# Substitutions in a minibinder against shikimate kinase

The surface this binder covers on shikimate kinase from [Eubacterium] infirmum combines glycine-rich loops with helices bearing charged and hydrophobic side chains. The binder has 67 residues and three helices.

Target sequence: MNNLYIIGFMGSGKTSLASELDKISENKKINVDALIEKKLGMSISEIFAIHGEAFFRKHEHELLSEISKHDNQIVDCGGGLPLTPENRKLIKTSGRCIYLKVSPNAVLQRLKSDESRPLLENKKSIKEISLMLDKRVPFYESIADISIETDNFTTKEIAEKLIPYL

Starting binder sequence: MRAEDFPDIDAMLAYSLREIEEGGEDADVKLDAFDRIMDRHEDDPEAGLAEFLAFLRLFEAEKRARQ

In the starting model, binder helix 1 lies near target Ile129, helix 2 runs across target Met10 and Gly79, and helix 3 covers target Ser45 to Ile50. All structures and outcomes here are computed predictions, with no laboratory measurement behind them. Each design is made from, and compared with, the best one so far, called the parent.

## F55E

With F55E, the binder is predicted to fall far short of the parent. Phe55, on helix 3, rests against target Ser45, Phe48 and Ala49. Glutamate hydrogen-bonds to Ser45 but leaves the other two, which probably sacrifices useful hydrophobic burial.

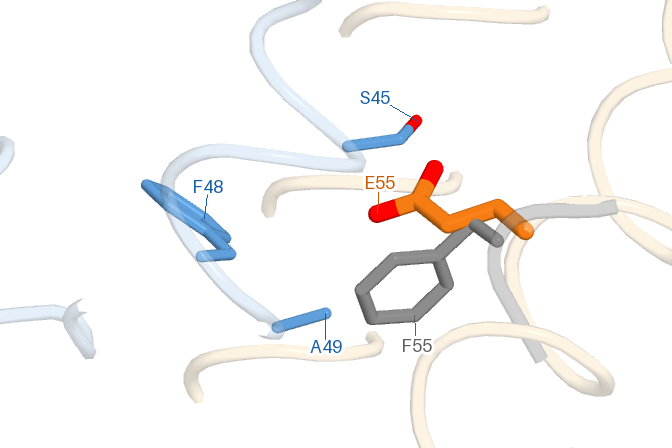
F55E, with the old side chain gray, the new one orange, and target Ser45, Phe48 and Ala49 blue. In every panel, a dashed line is a polar contact in that particular model; the discussion ignores those that don't recur across predictions.

## E51S

The E51S mutant should bind about as well as the parent. On helix 3, Glu51 hydrogen-bonds to target Ser45, and serine keeps that link while adding one through its backbone. The charge appears dispensable, but the substitution is not kept.

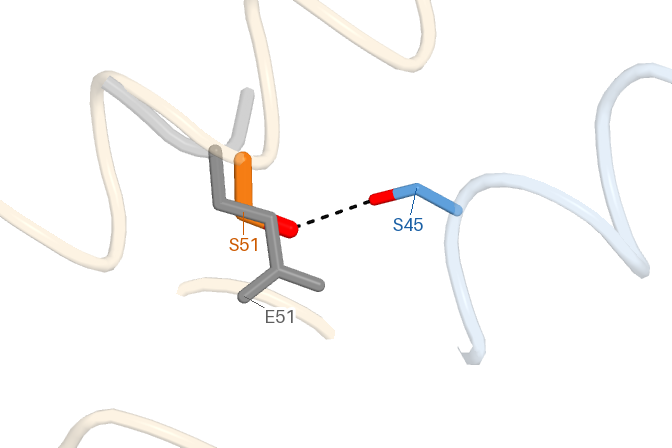
E51S beside target Ser45.

## E21R

The E21R variant is expected to associate about as readily as the parent. Glu21, on helix 1, lies against target Glu128, and arginine adds a salt bridge to it. Competition from water may limit that bridge's value. The parent stays.

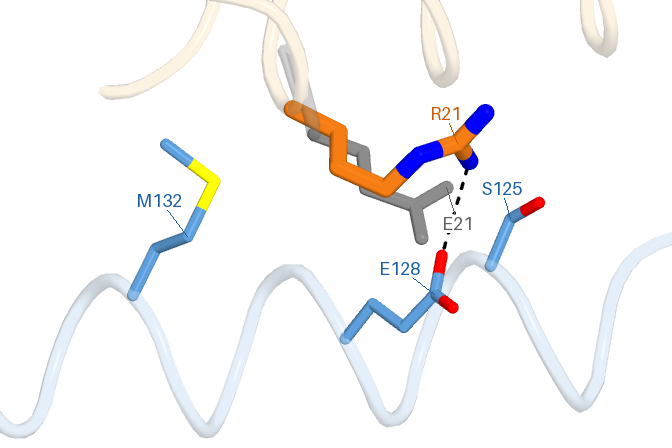
E21R with target Ser125, Glu128 and Met132.

## L17Y+D35K

Next to the parent, L17Y+D35K is predicted to bind far worse. In the parent, Leu17 on helix 1 touches target Leu119 and Ile129, while Asp35 on helix 2 hydrogen-bonds to the backbone of target Met10. The variant cannot be placed reliably, and either the added bulk or the reversed charge could be responsible.

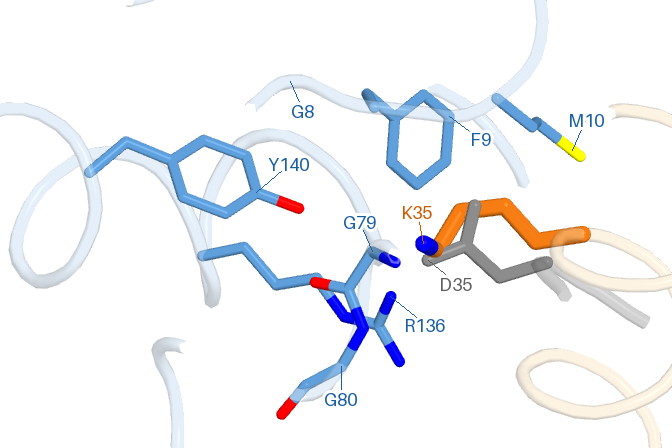
D35K with target residues including Met10, Gly79 and Arg136.

## D35E

When D35E is applied, binding should remain about the same. Glutamate gives up the hydrogen bond to target Met10 but lies against Phe9, Met10 and Gly79 and forms a salt bridge with target Arg136. These changes may offset each other, and Asp35 stays.

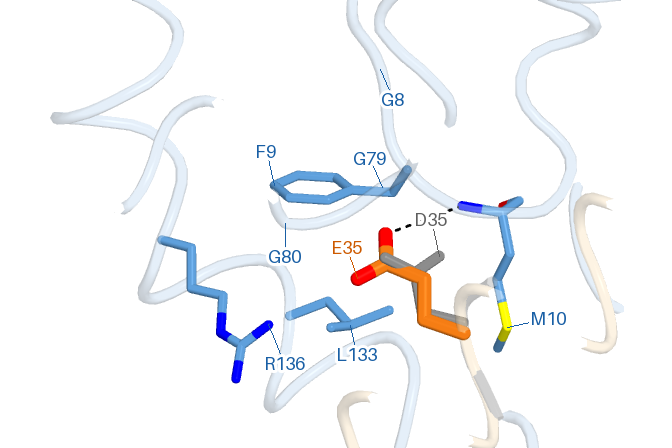
D35E with target residues including Phe9, Met10 and Arg136.

## F55R

With F55R, the binder is predicted to outperform the parent. Arginine still covers target Ser45, Phe48 and Ala49, and adds a hydrogen bond to the Phe48 backbone. The binder also shifts, bringing its Ile9 and Asp10 against target Lys112, so the gain may not be local. This design becomes the parent.

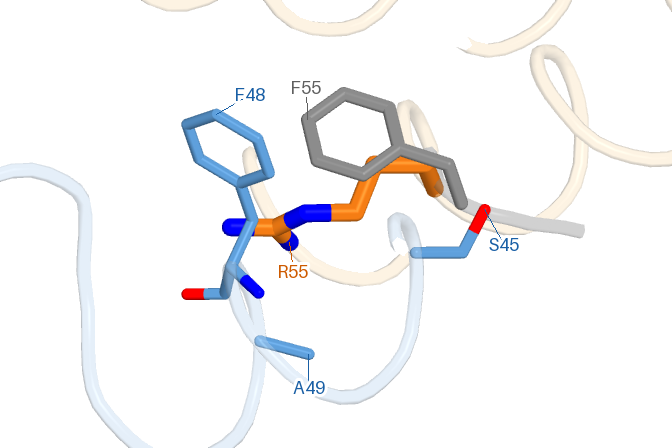
F55R against target Ser45, Phe48 and Ala49.

## E51Y

The E51Y mutant should bind less tightly than the parent. Tyrosine loses the hydrogen bond to target Ser45 and only grazes target Ser43. Since serine preserves both that bond and the predicted binding, the bond seems to be what this position contributes.

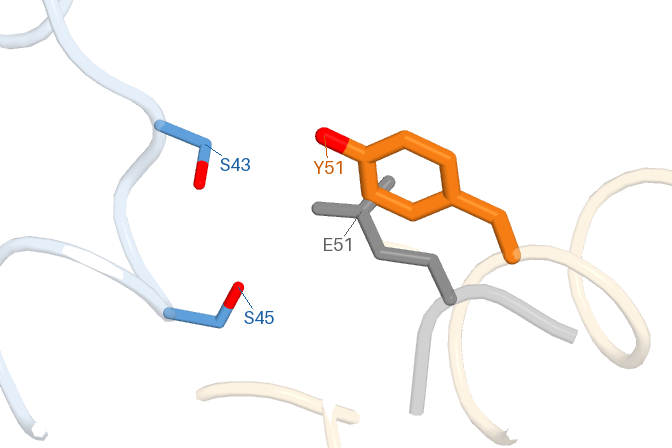
E51Y near target Ser43 and Ser45.

## L49E

The L49E variant is expected to associate far less readily than the parent, and its placement is uncertain. Leu49, on helix 3, only brushes target Leu111 in the parent, so its contacts do not explain the loss. A charge here might disturb the binder's own packing.

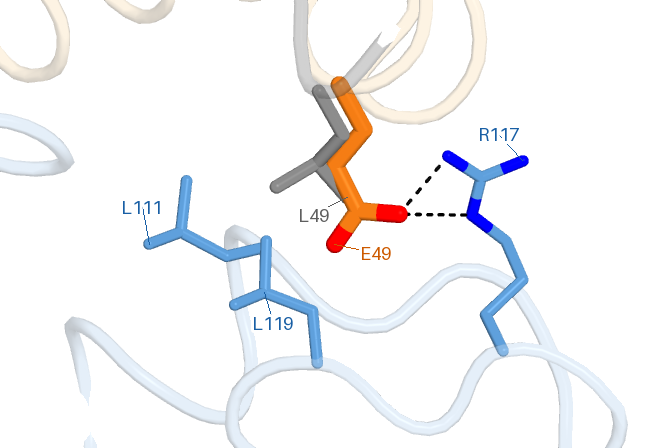
L49E with target Leu111, Arg117 and Leu119.

## I9R+E21M

Compared with the parent, I9R+E21M is predicted to bind better. On helix 1, Ile9 touches target Lys112, whereas Arg9 hydrogen-bonds to the backbones of target Leu111 and Lys112. Met21 removes a negative charge beside target Glu128 and reaches the hydrophobic Leu131 and Met132 nearby. Either substitution could account for the gain, and both are carried forward.

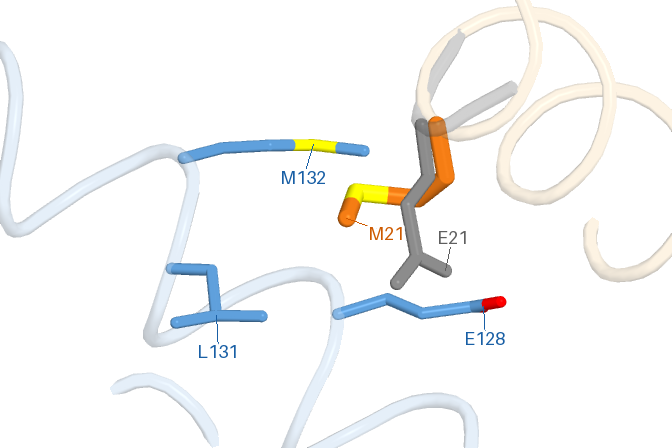
E21M against target Glu128, Leu131 and Met132.

## D35S+R36M

When D35S+R36M is applied, binding should weaken greatly. On helix 2, Ser35 loses the hydrogen bond to target Met10 and the salt bridge that Asp35 now makes with target Arg136. Met36 loses arginine's salt bridges to target Asp33 and Glu60, along with its packing against Phe48 and Phe56. The cost cannot be divided between the two substitutions.

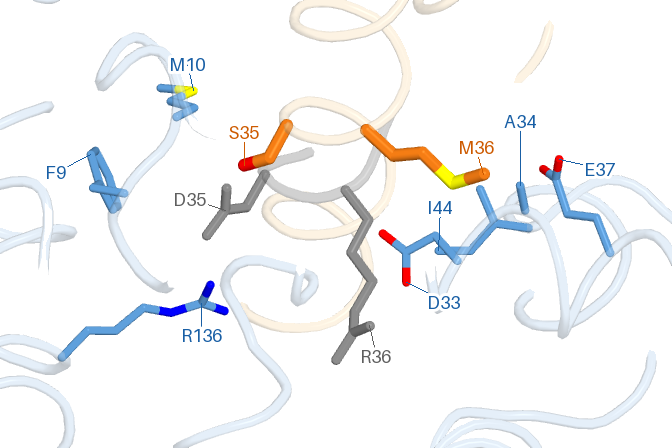
D35S+R36M with target residues including Met10, Asp33, Ile44 and Arg136.

## D32N

With D32N, the binder is predicted to underperform the parent. Asp32, on helix 2, pairs with target Arg57 while sitting near the like-charged target Glu53. Asparagine hydrogen-bonds to Glu53 but forfeits the salt bridge, suggesting that the attraction is worth more than relief from the repulsion.

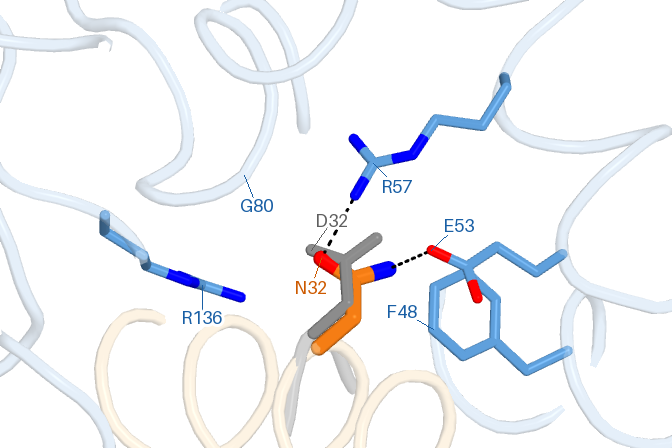
D32N with target residues including Glu53 and Arg57.

## R36L

The R36L mutant should bind far less tightly than the parent, and no dependable bound structure emerges. Binder Arg36 lies along target Ile44, Phe48 and Phe56 and pairs with target Asp33 and Glu60. Leucine is hydrophobic but lacks the reach and charge this site appears to need. Changing position 36 alone is thus enough for a large predicted loss.

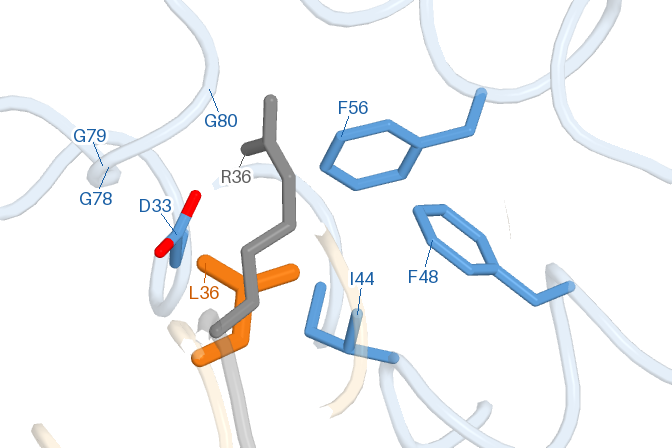
R36L with target residues including Asp33, Ile44, Phe48 and Phe56.

## L17H

The L17H variant is expected to associate far less readily than the parent. Binder Leu17 now sits against target Ser125, Ile129 and Met132. Histidine keeps the latter two and meets target Glu128, but its polar ring probably suits this hydrophobic patch poorly. Farther away, binder Glu42 and Pro45 also lose contacts.

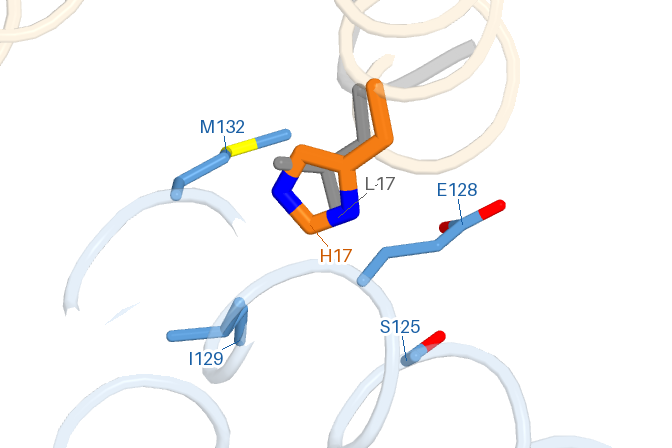
L17H with target Ser125, Glu128, Ile129 and Met132.

## R55F

Next to the parent, R55F is predicted to bind better, and this reversion is kept. Both side chains cover target Ser45, Phe48 and Ala49, but in this parent arginine lacks its earlier backbone hydrogen bond. With phenylalanine, binder Ala33 gains contact with target Phe48, and binder Leu58 with target Glu46 and Ile50. The preference at position 55 apparently depends on the rest of the binder, which now carries I9R+E21M.

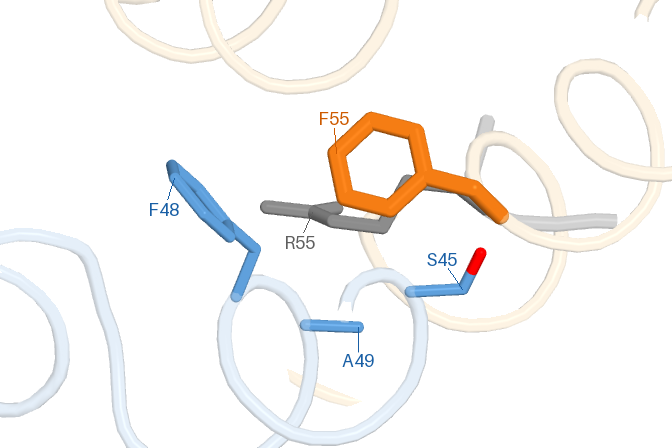
R55F against target Ser45, Phe48 and Ala49.

## D39S

When D39S is applied, binding should be roughly unchanged. Asp39, on helix 2, forms a salt bridge with target Lys14, which serine replaces with a hydrogen bond. A small polar partner seems sufficient, though the parent retains aspartate.

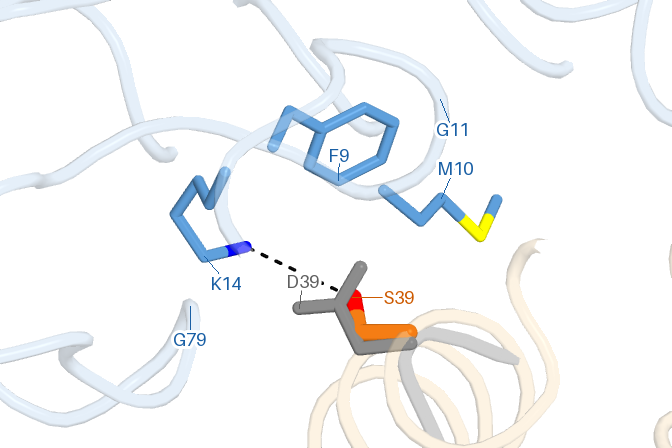
D39S with target residues including Met10, Gly11 and Lys14.

## F55Y

With F55Y, the binder is predicted to perform like the parent. Tyrosine covers target Ser45, Phe48 and Ala49 as phenylalanine does, and its hydroxyl finds no hydrogen bond on the target. The shared ring probably does the work, and Phe55 stays.

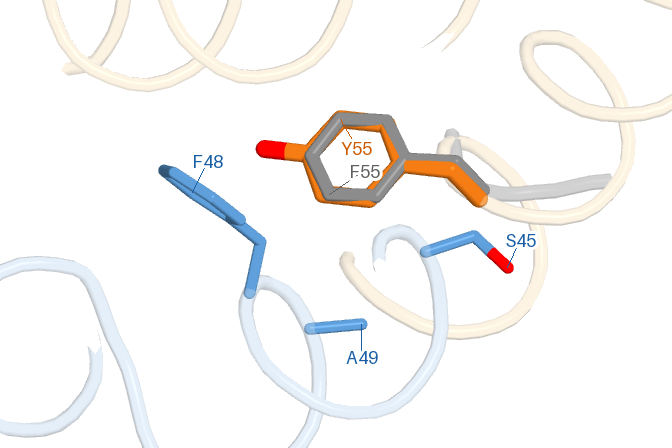
F55Y against target Ser45, Phe48 and Ala49.

## D28Q

The D28Q mutant should bind less tightly than the parent. Asp28, on helix 2, forms a salt bridge with target Lys135, whereas neutral glutamine only skims target Met132 and Arg136. Losing the charge pair is a likely cause, although binder Leu17 and Ile20 also lose contact with target Met132.

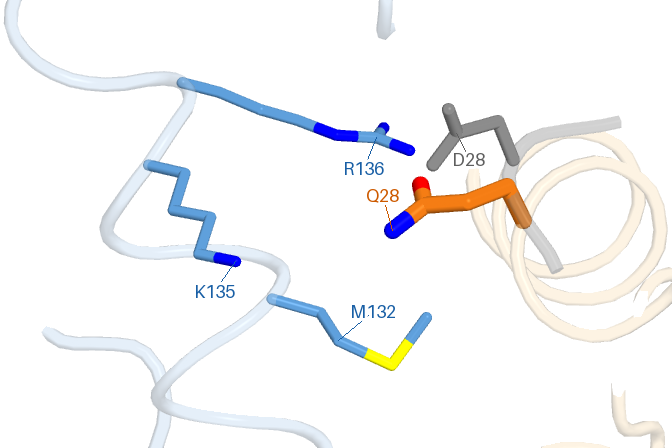
D28Q near target Met132, Lys135 and Arg136.

## D28E

The D28E variant is expected to associate about as readily as the parent and is not kept. Glutamate exchanges the salt bridge to target Lys135 for one to Arg136, while approaching the negative target Glu53. Taken with D28Q, this suggests that charge matters more here than length.

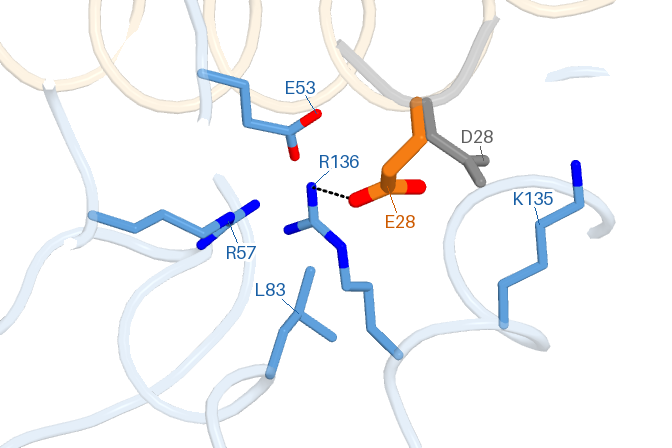
D28E with target residues including Glu53, Lys135 and Arg136.

## D39F

Compared with the parent, D39F is predicted to bind far worse. Phenylalanine presses against target Gly8, Phe9, Met10, Lys14, Gly78 and Gly79, but the salt bridge to Lys14 is gone. Despite its broad contact, the ring probably crowds these loops and denies the lysine a polar partner.

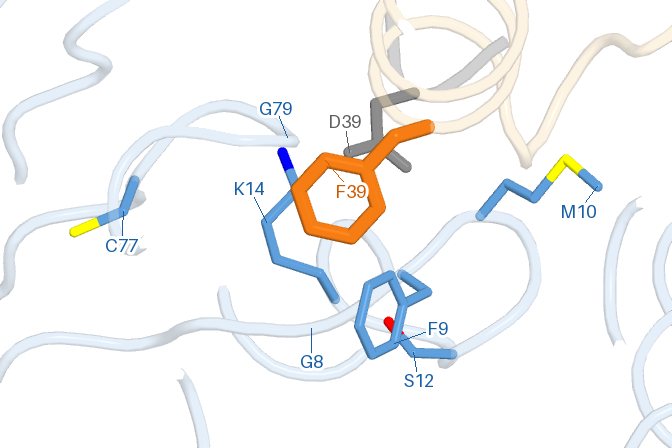
D39F with target residues including Gly8, Phe9, Met10, Lys14 and Gly79.

## The resulting design

The best design carries I9R+E21M, with position 55 back at phenylalanine. It is predicted to bind far better than the starting binder, and its interface is modelled with confidence.

Final binder sequence: MRAEDFPDRDAMLAYSLREIMEGGEDADVKLDAFDRIMDRHEDDPEAGLAEFLAFLRLFEAEKRARQ

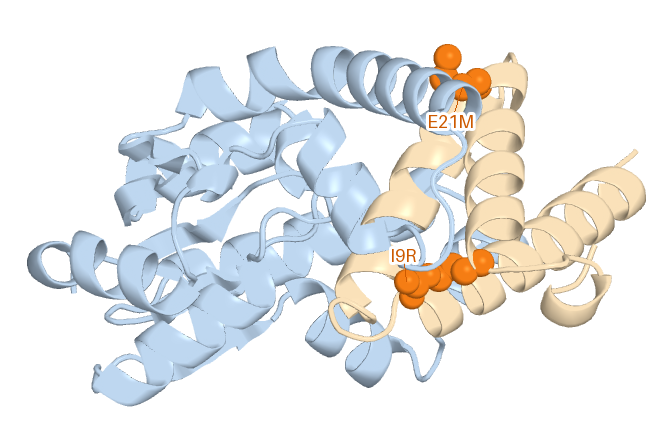
The whole final complex, with the target pale blue, the binder pale orange, and the side chains changed by I9R+E21M as orange spheres.

## What this target wants from a binder

On helix 2, the predictions favor matched charges: Arg36 for target Asp33 and Glu60, Asp32 for target Arg57, and an acidic residue at 28 for target Lys135 or Arg136. Position 35 accepts either aspartate or glutamate, and position 39 suits a small polar partner for target Lys14.

On helix 1, they favor leucine at 17 against target Ile129 and Met132, and Arg9 with Met21, supported only as a pair. On helix 3, position 51 prefers a side chain that hydrogen-bonds to target Ser45. Position 55 should cover target Phe48 and Ala49, with phenylalanine or tyrosine in the final context.

The predictions argue against removing the charge at binder positions 28, 32 or 36, placing bulky rings at 39 or 51, and introducing histidine at 17 or glutamate at 49 or 55.